Sequence changes in a nanobody directed at a YrhA family protein

The target was a YrhA family protein from Archangiaceae, possibly a single domain of it, with the sequence: MTIMSSISGADAYKPFLEQIAVSARKYGEGLQSPCEPESVADLQLRAREQLGAELPPGYAEFLSLHNGLDWDGLVIYSCTTVPIVGHEDRFIEGFVESNLGYRDNDRMKRFLVLGDSDMYLYVYEAQAREFSVIDRVSLDRHEVFATFEEMLAAALRTRVE

The binder was a nanobody (VHH) of 125 residues, which began as: QVQLQESGGGLVQAGGSLRLSCAASGGNFITYIFGWFRQAPGKEREFVAASFSSDGGTYYADSVRGRFTISRDNAKNTVYLEMNSLKPEDTAVYYCAARSLAAGRNRRISDMNFWGQGTQVTVSS

Residues were numbered sequentially along each chain, not by an antibody scheme. The site on the target centred on a loop in which T81, P83 and F91 offered nonpolar surface beside the acidic E88, D89 and E93, and it extended along a helix bearing E97, L100 and D104. In the starting complex, the binder's CDR1 lay against target L100, CDR2 covered the loop, and CDR3 reached both loop and helix. All structures were modelled, and all binding outcomes were predicted from them rather than measured. Each mutant was made from, and compared with, the best design up to that point, called the working design.

1. F52→L/A103→T raised the predicted affinity and became the working design. In CDR2, phenylalanine had rested on target T81, P83 and F91, whereas leucine lay along T81, V82 and P83. In CDR3, alanine had no regular partner, and threonine formed a backbone hydrogen bond to target R136. Either the altered fit or the new bond may have helped.

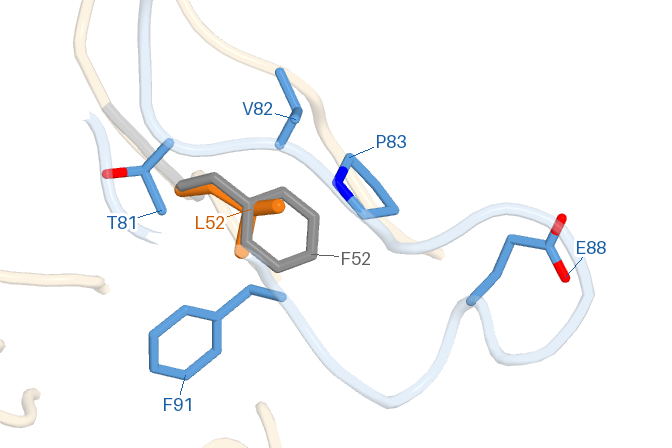
Binder change F52→L is shown with the old side chain in gray, the new one in orange, and target T81, V82, P83 and F91 in blue. Dashes in these pictures mark polar contacts in a single prediction; a bond that most other predictions lack is treated as absent in the text.

2. S100→K/R105→E was more likely to bind, by the model, and both CDR3 changes were carried forward. Serine had made no lasting contact, while lysine formed a salt bridge with target D104, a plausible source of the gain. Binder R105 had initially paired with target D116 and D118 but was no longer steadily engaged in the working design, and glutamate also found no partner.

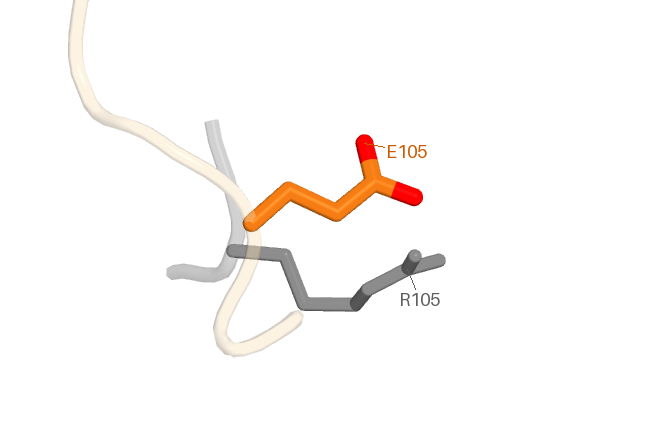
Binder change R105→E is shown, with no target residue near enough to be drawn.

3. With I30→R/A102→G, predicted affinity was lower, and the working design stood. Isoleucine in CDR1 had made a hydrophobic contact with target L100, which arginine only brushed. Glycine in CDR3 kept the backbone hydrogen bond to target E93 but lacked alanine's contacts with S98, G101 and Y102. Both changes thus loosened the fit against the helix, and either could have been responsible.

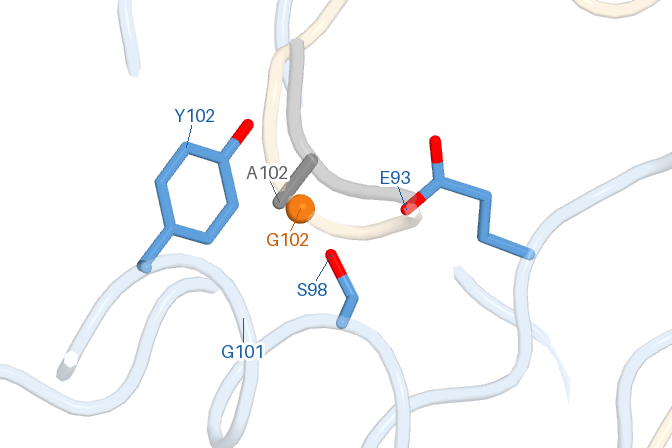
Binder change A102→G is shown beside target E93, S98, G101 and Y102.

4. L52→F/K100→D/N113→Q gave a much lower predicted affinity and was discarded. Phenylalanine regained target F91, and binder position 113 had no steady contact in either form. Aspartate, however, removed the salt bridge to target D104 and brought a negative charge toward an acidic surface, the likeliest cause. CDR1 also lost contacts with the helix, and binder A102 lost its hydrogen bond to target E93.

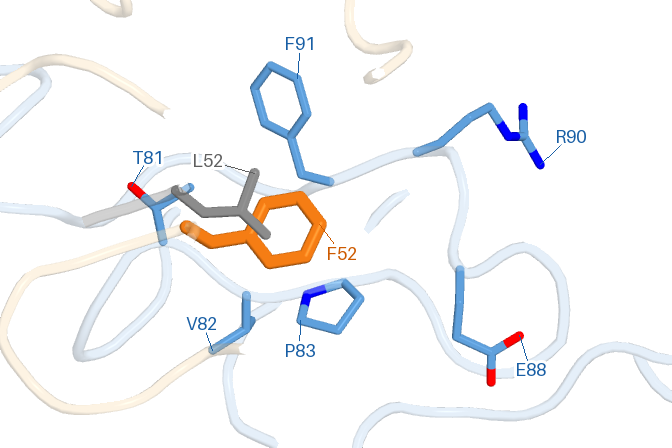
Binder change L52→F is shown with target T81, V82, P83 and F91.

5. The CDR3 mutant G104→M/I109→L was less likely to bind, by the model, and was not kept. Glycine had only grazed target R136, while methionine reached F91. Leucine preserved isoleucine's backbone hydrogen bond with target D89 and also touched F91. Meanwhile binder R99 lost contact with target F91, and binder Y59 with target D89, so the new contacts may have displaced existing ones.

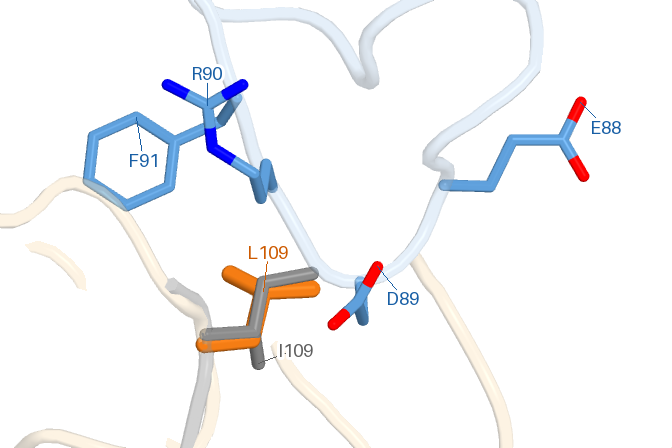
Binder change I109→L is shown next to target E88, D89, R90 and F91.

6. L52→Y/Y59→H, both in CDR2, lowered the predicted affinity and was set aside. Tyrosine at 52 retained leucine's contacts, added target F91 and hydrogen bonded to the backbone of E88. Binder Y59 had covered target E88 and D89, but the smaller histidine reached only E88. That loss, or the cost of accommodating a bulkier, more polar residue at 52, may have outweighed the additions.

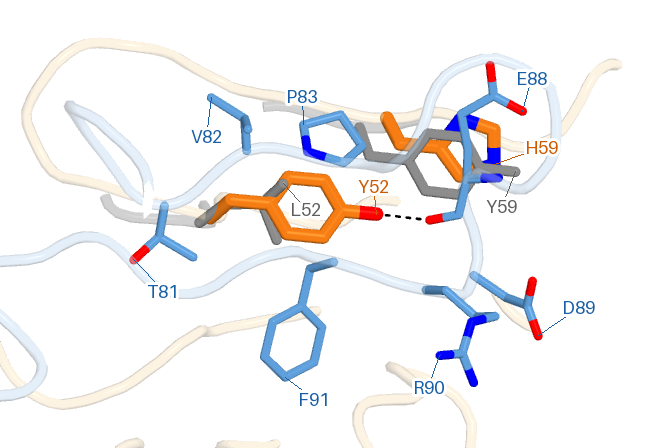
Binder changes L52→Y/Y59→H are shown with target T81, P83, E88, D89 and F91.

7. After I30→M/D55→F, predicted affinity was about the same, and the working design was retained. Methionine lay on target L100 as isoleucine had. In CDR2, aspartate had touched target T80 and paired with R46, while sitting near the like charge of D42. Phenylalanine instead lay against target R46, Q50, V96 and E97. New packing and relief of repulsion may have offset the lost salt bridge.

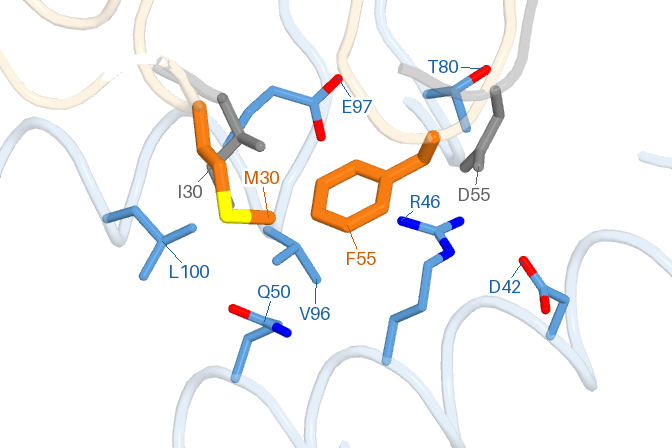
Binder changes I30→M/D55→F are shown among target D42, R46, Q50, V96, E97 and L100.

8. L101→I/R108→S was far less likely to bind, by the model, and was dropped. Leucine had spanned target F91, E93 and E97, but isoleucine, which branches nearer the backbone, missed F91. The adjacent binder A102 also lost its hydrogen bond to target E93. Arginine had formed a salt bridge with target D89 and leaned on R90, whereas serine scarcely reached either. Each CDR3 change could have contributed.

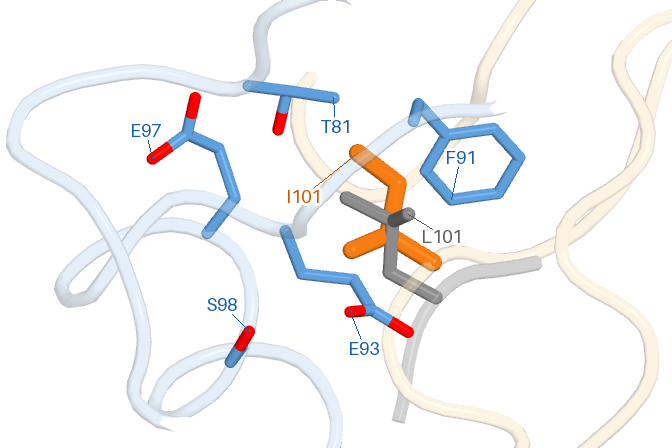
Binder change L101→I is shown with target F91, E93 and E97.

9. For L52→H/L101→N, predicted affinity was much lower, and neither change was kept. Binder L52 had covered target T81, V82 and P83, and binder L101 had covered target F91, E93 and E97. The mutant could not be placed reliably on the target, so its contacts were unknown. Making both leucines polar probably removed important hydrophobic packing.

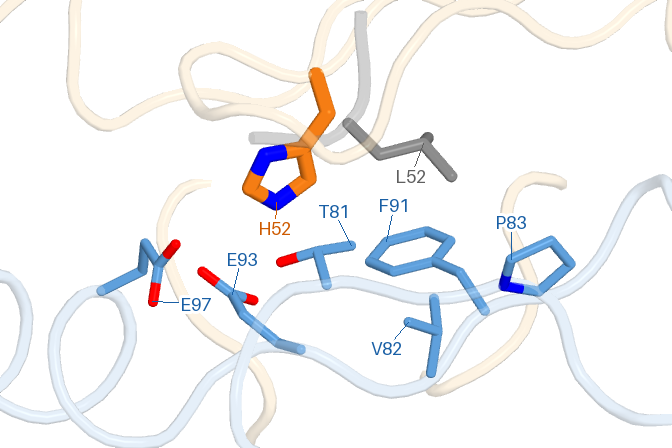
Binder change L52→H is shown with target T81, V82, P83 and F91.

10. L52→N/A102→G sharply lowered the predicted affinity, leaving the working design in place. Asparagine touched target T81 and hydrogen bonded to its backbone but gave up V82 and P83. Glycine again lost alanine's contacts with the helix, and binder D55 lost its salt bridge to target R46. New hydrogen bonds, including those from binder K100 and T103, apparently did not compensate.

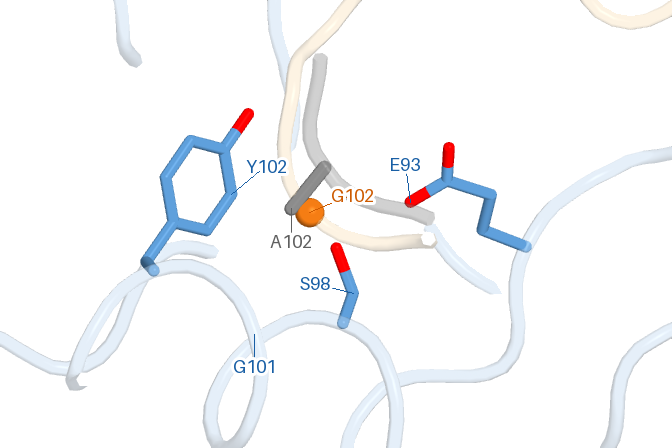
Binder change A102→G is shown against target E93, S98, G101 and Y102.

11. L101→G/R107→F made binding far less likely, by the model, and was rejected. Arginine had formed salt bridges with target E93 and D116, rested on V75 and F91, and shared a backbone hydrogen bond with F91. No dependable arrangement emerged for the mutant. Phenylalanine could not supply the charge and glycine could not supply leucine's packing, so both CDR3 losses were plausible causes.

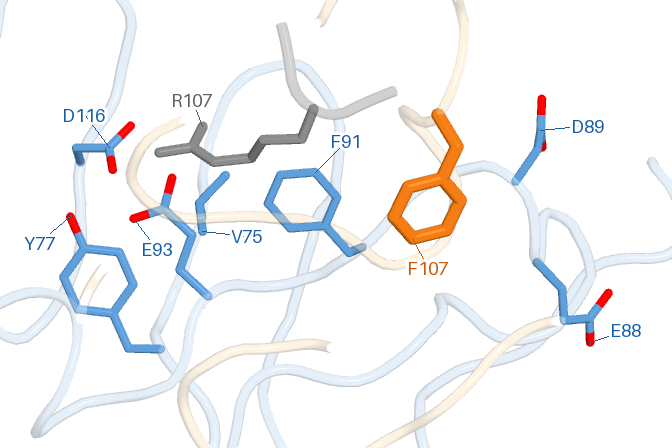
Binder change R107→F is shown overlaid on the working design's pose, near target V75, F91, E93 and D116.

12. With R99→I/N106→R/I109→V, predicted affinity was higher, and this CDR3 mutant became the working design. Isoleucine contacted target F91 as arginine had, but without a charge, and binder position 106 remained unengaged. Valine kept the backbone hydrogen bond with target D89 and added F91. Binder L52 also reached that ring, while binder R107 drew back from it. A more hydrophobic setting for target F91 may explain the gain, although no change was tested alone.

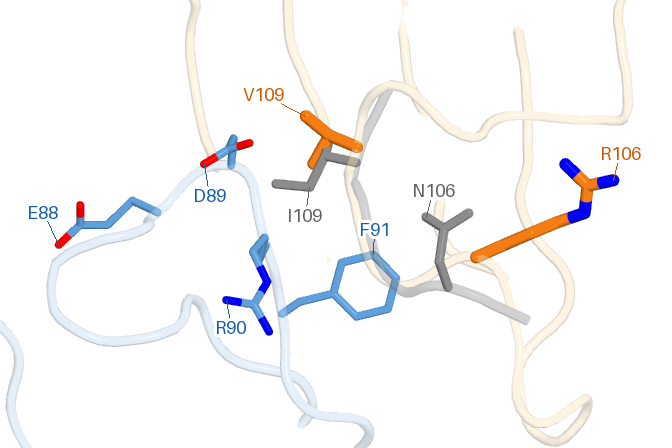
Binder changes N106→R/I109→V are shown with target E88, D89, R90 and F91.

13. L52→F/T103→L left the predicted affinity essentially unchanged and was not adopted. Phenylalanine met the same target residues as leucine, namely T81, V82, P83 and F91. At binder position 103, both threonine and leucine only skimmed target R136. In this background, position 52 appeared to accept either hydrophobic side chain.

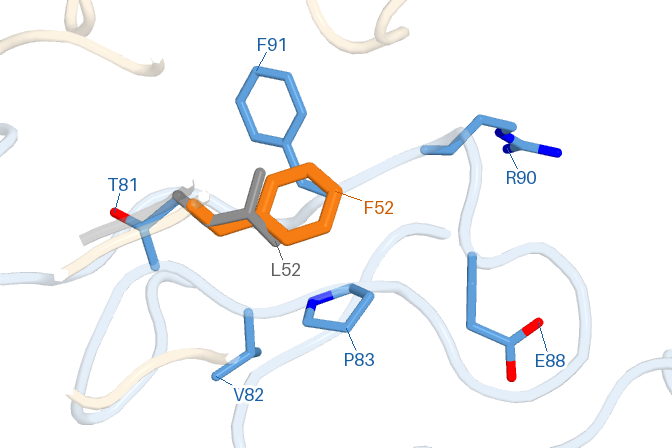
Binder change L52→F is shown alongside target T81, V82, P83 and F91.

14. The mutant I99→Y/R107→M was much less likely to bind, by the model, and was discarded. Tyrosine lost isoleucine's contact with target F91 and only brushed E93, while binder I33 lost target T81. Arginine and methionine at 107 both made only marginal contact with target F91. Disrupted packing was one possible cause, and removal of a positive charge near the acidic site was another, though the contacts did not show the latter.

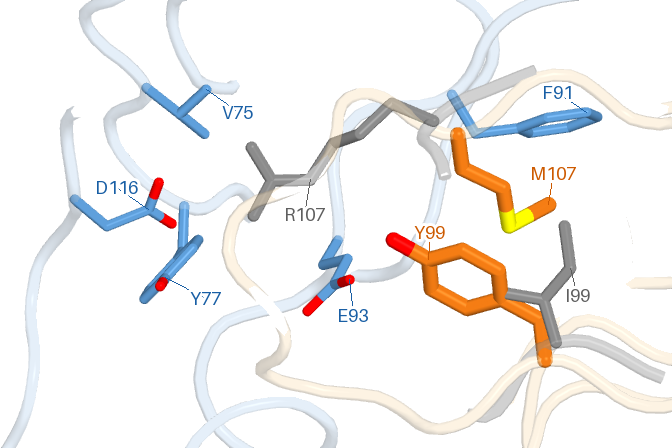
Binder changes I99→Y/R107→M are shown with target V75, F91, E93 and D116.

15. L52→Y/R108→K produced a far lower predicted affinity and was not carried forward. Tyrosine kept leucine's contacts and again hydrogen bonded to the backbone of target E88. Lysine still leaned on target R90 but lacked arginine's salt bridge with D89. Positive charge alone may therefore have been insufficient at 108, although tyrosine could have shared the blame.

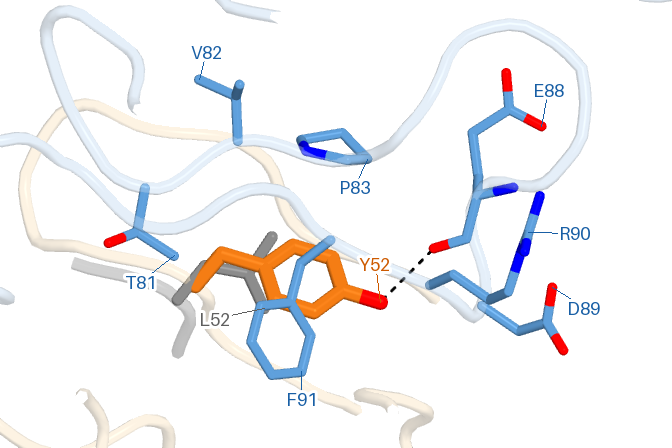
Binder change L52→Y is shown with target T81, V82, P83, E88 and F91.

The best design overall was mutant 12, which carried F52→L/R99→I/S100→K/A103→T/R105→E/N106→R/I109→V. Its predicted affinity was far higher than that of the starting nanobody, and its interface was modelled with confidence. Its sequence was: QVQLQESGGGLVQAGGSLRLSCAASGGNFITYIFGWFRQAPGKEREFVAASLSSDGGTYYADSVRGRFTISRDNAKNTVYLEMNSLKPEDTAVYYCAAIKLATGERRRVSDMNFWGQGTQVTVSS

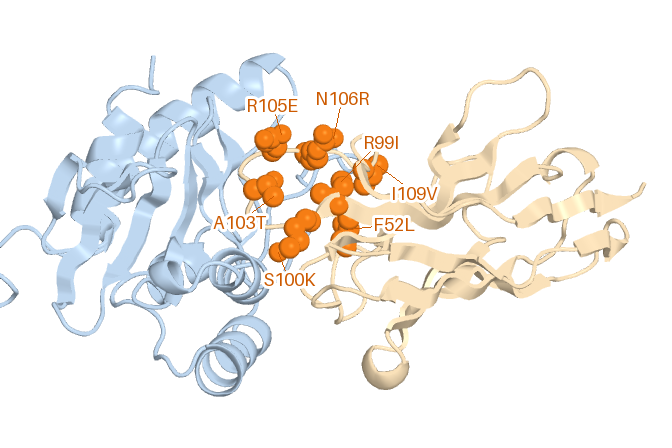
The whole final complex is shown with the target in pale blue, the binder in pale orange, and side chains that differ from the start as orange spheres.

Because changes always came in groups, the preferences at individual positions remained inferences. The predictions favored hydrophobic cover over target T81, V82, P83 and F91, supplied by binder I33, leucine or phenylalanine at 52, and the compact aliphatic I99 and V109. Along the target helix, they favored isoleucine or methionine at binder position 30, leucine at 101 and alanine at 102, with T31 also in contact. Around this packing, binder K100 paired with target D104, binder R108 paired with target D89, and binder Y59 covered target E88 and D89. Backbone hydrogen bonds linked binder positions 102 and 109 to target E93 and D89, respectively.

The predictions disfavored mutants with histidine, asparagine or tyrosine at binder position 52, tyrosine at 99, aspartate at 100 or glycine at 102, and those that replaced L101, R107 or R108. Extra contacts or hydrogen bonds did not by themselves raise predicted affinity. By the model, this target was best served by close nonpolar packing around its F91, bordered by basic side chains able to reach its aspartates.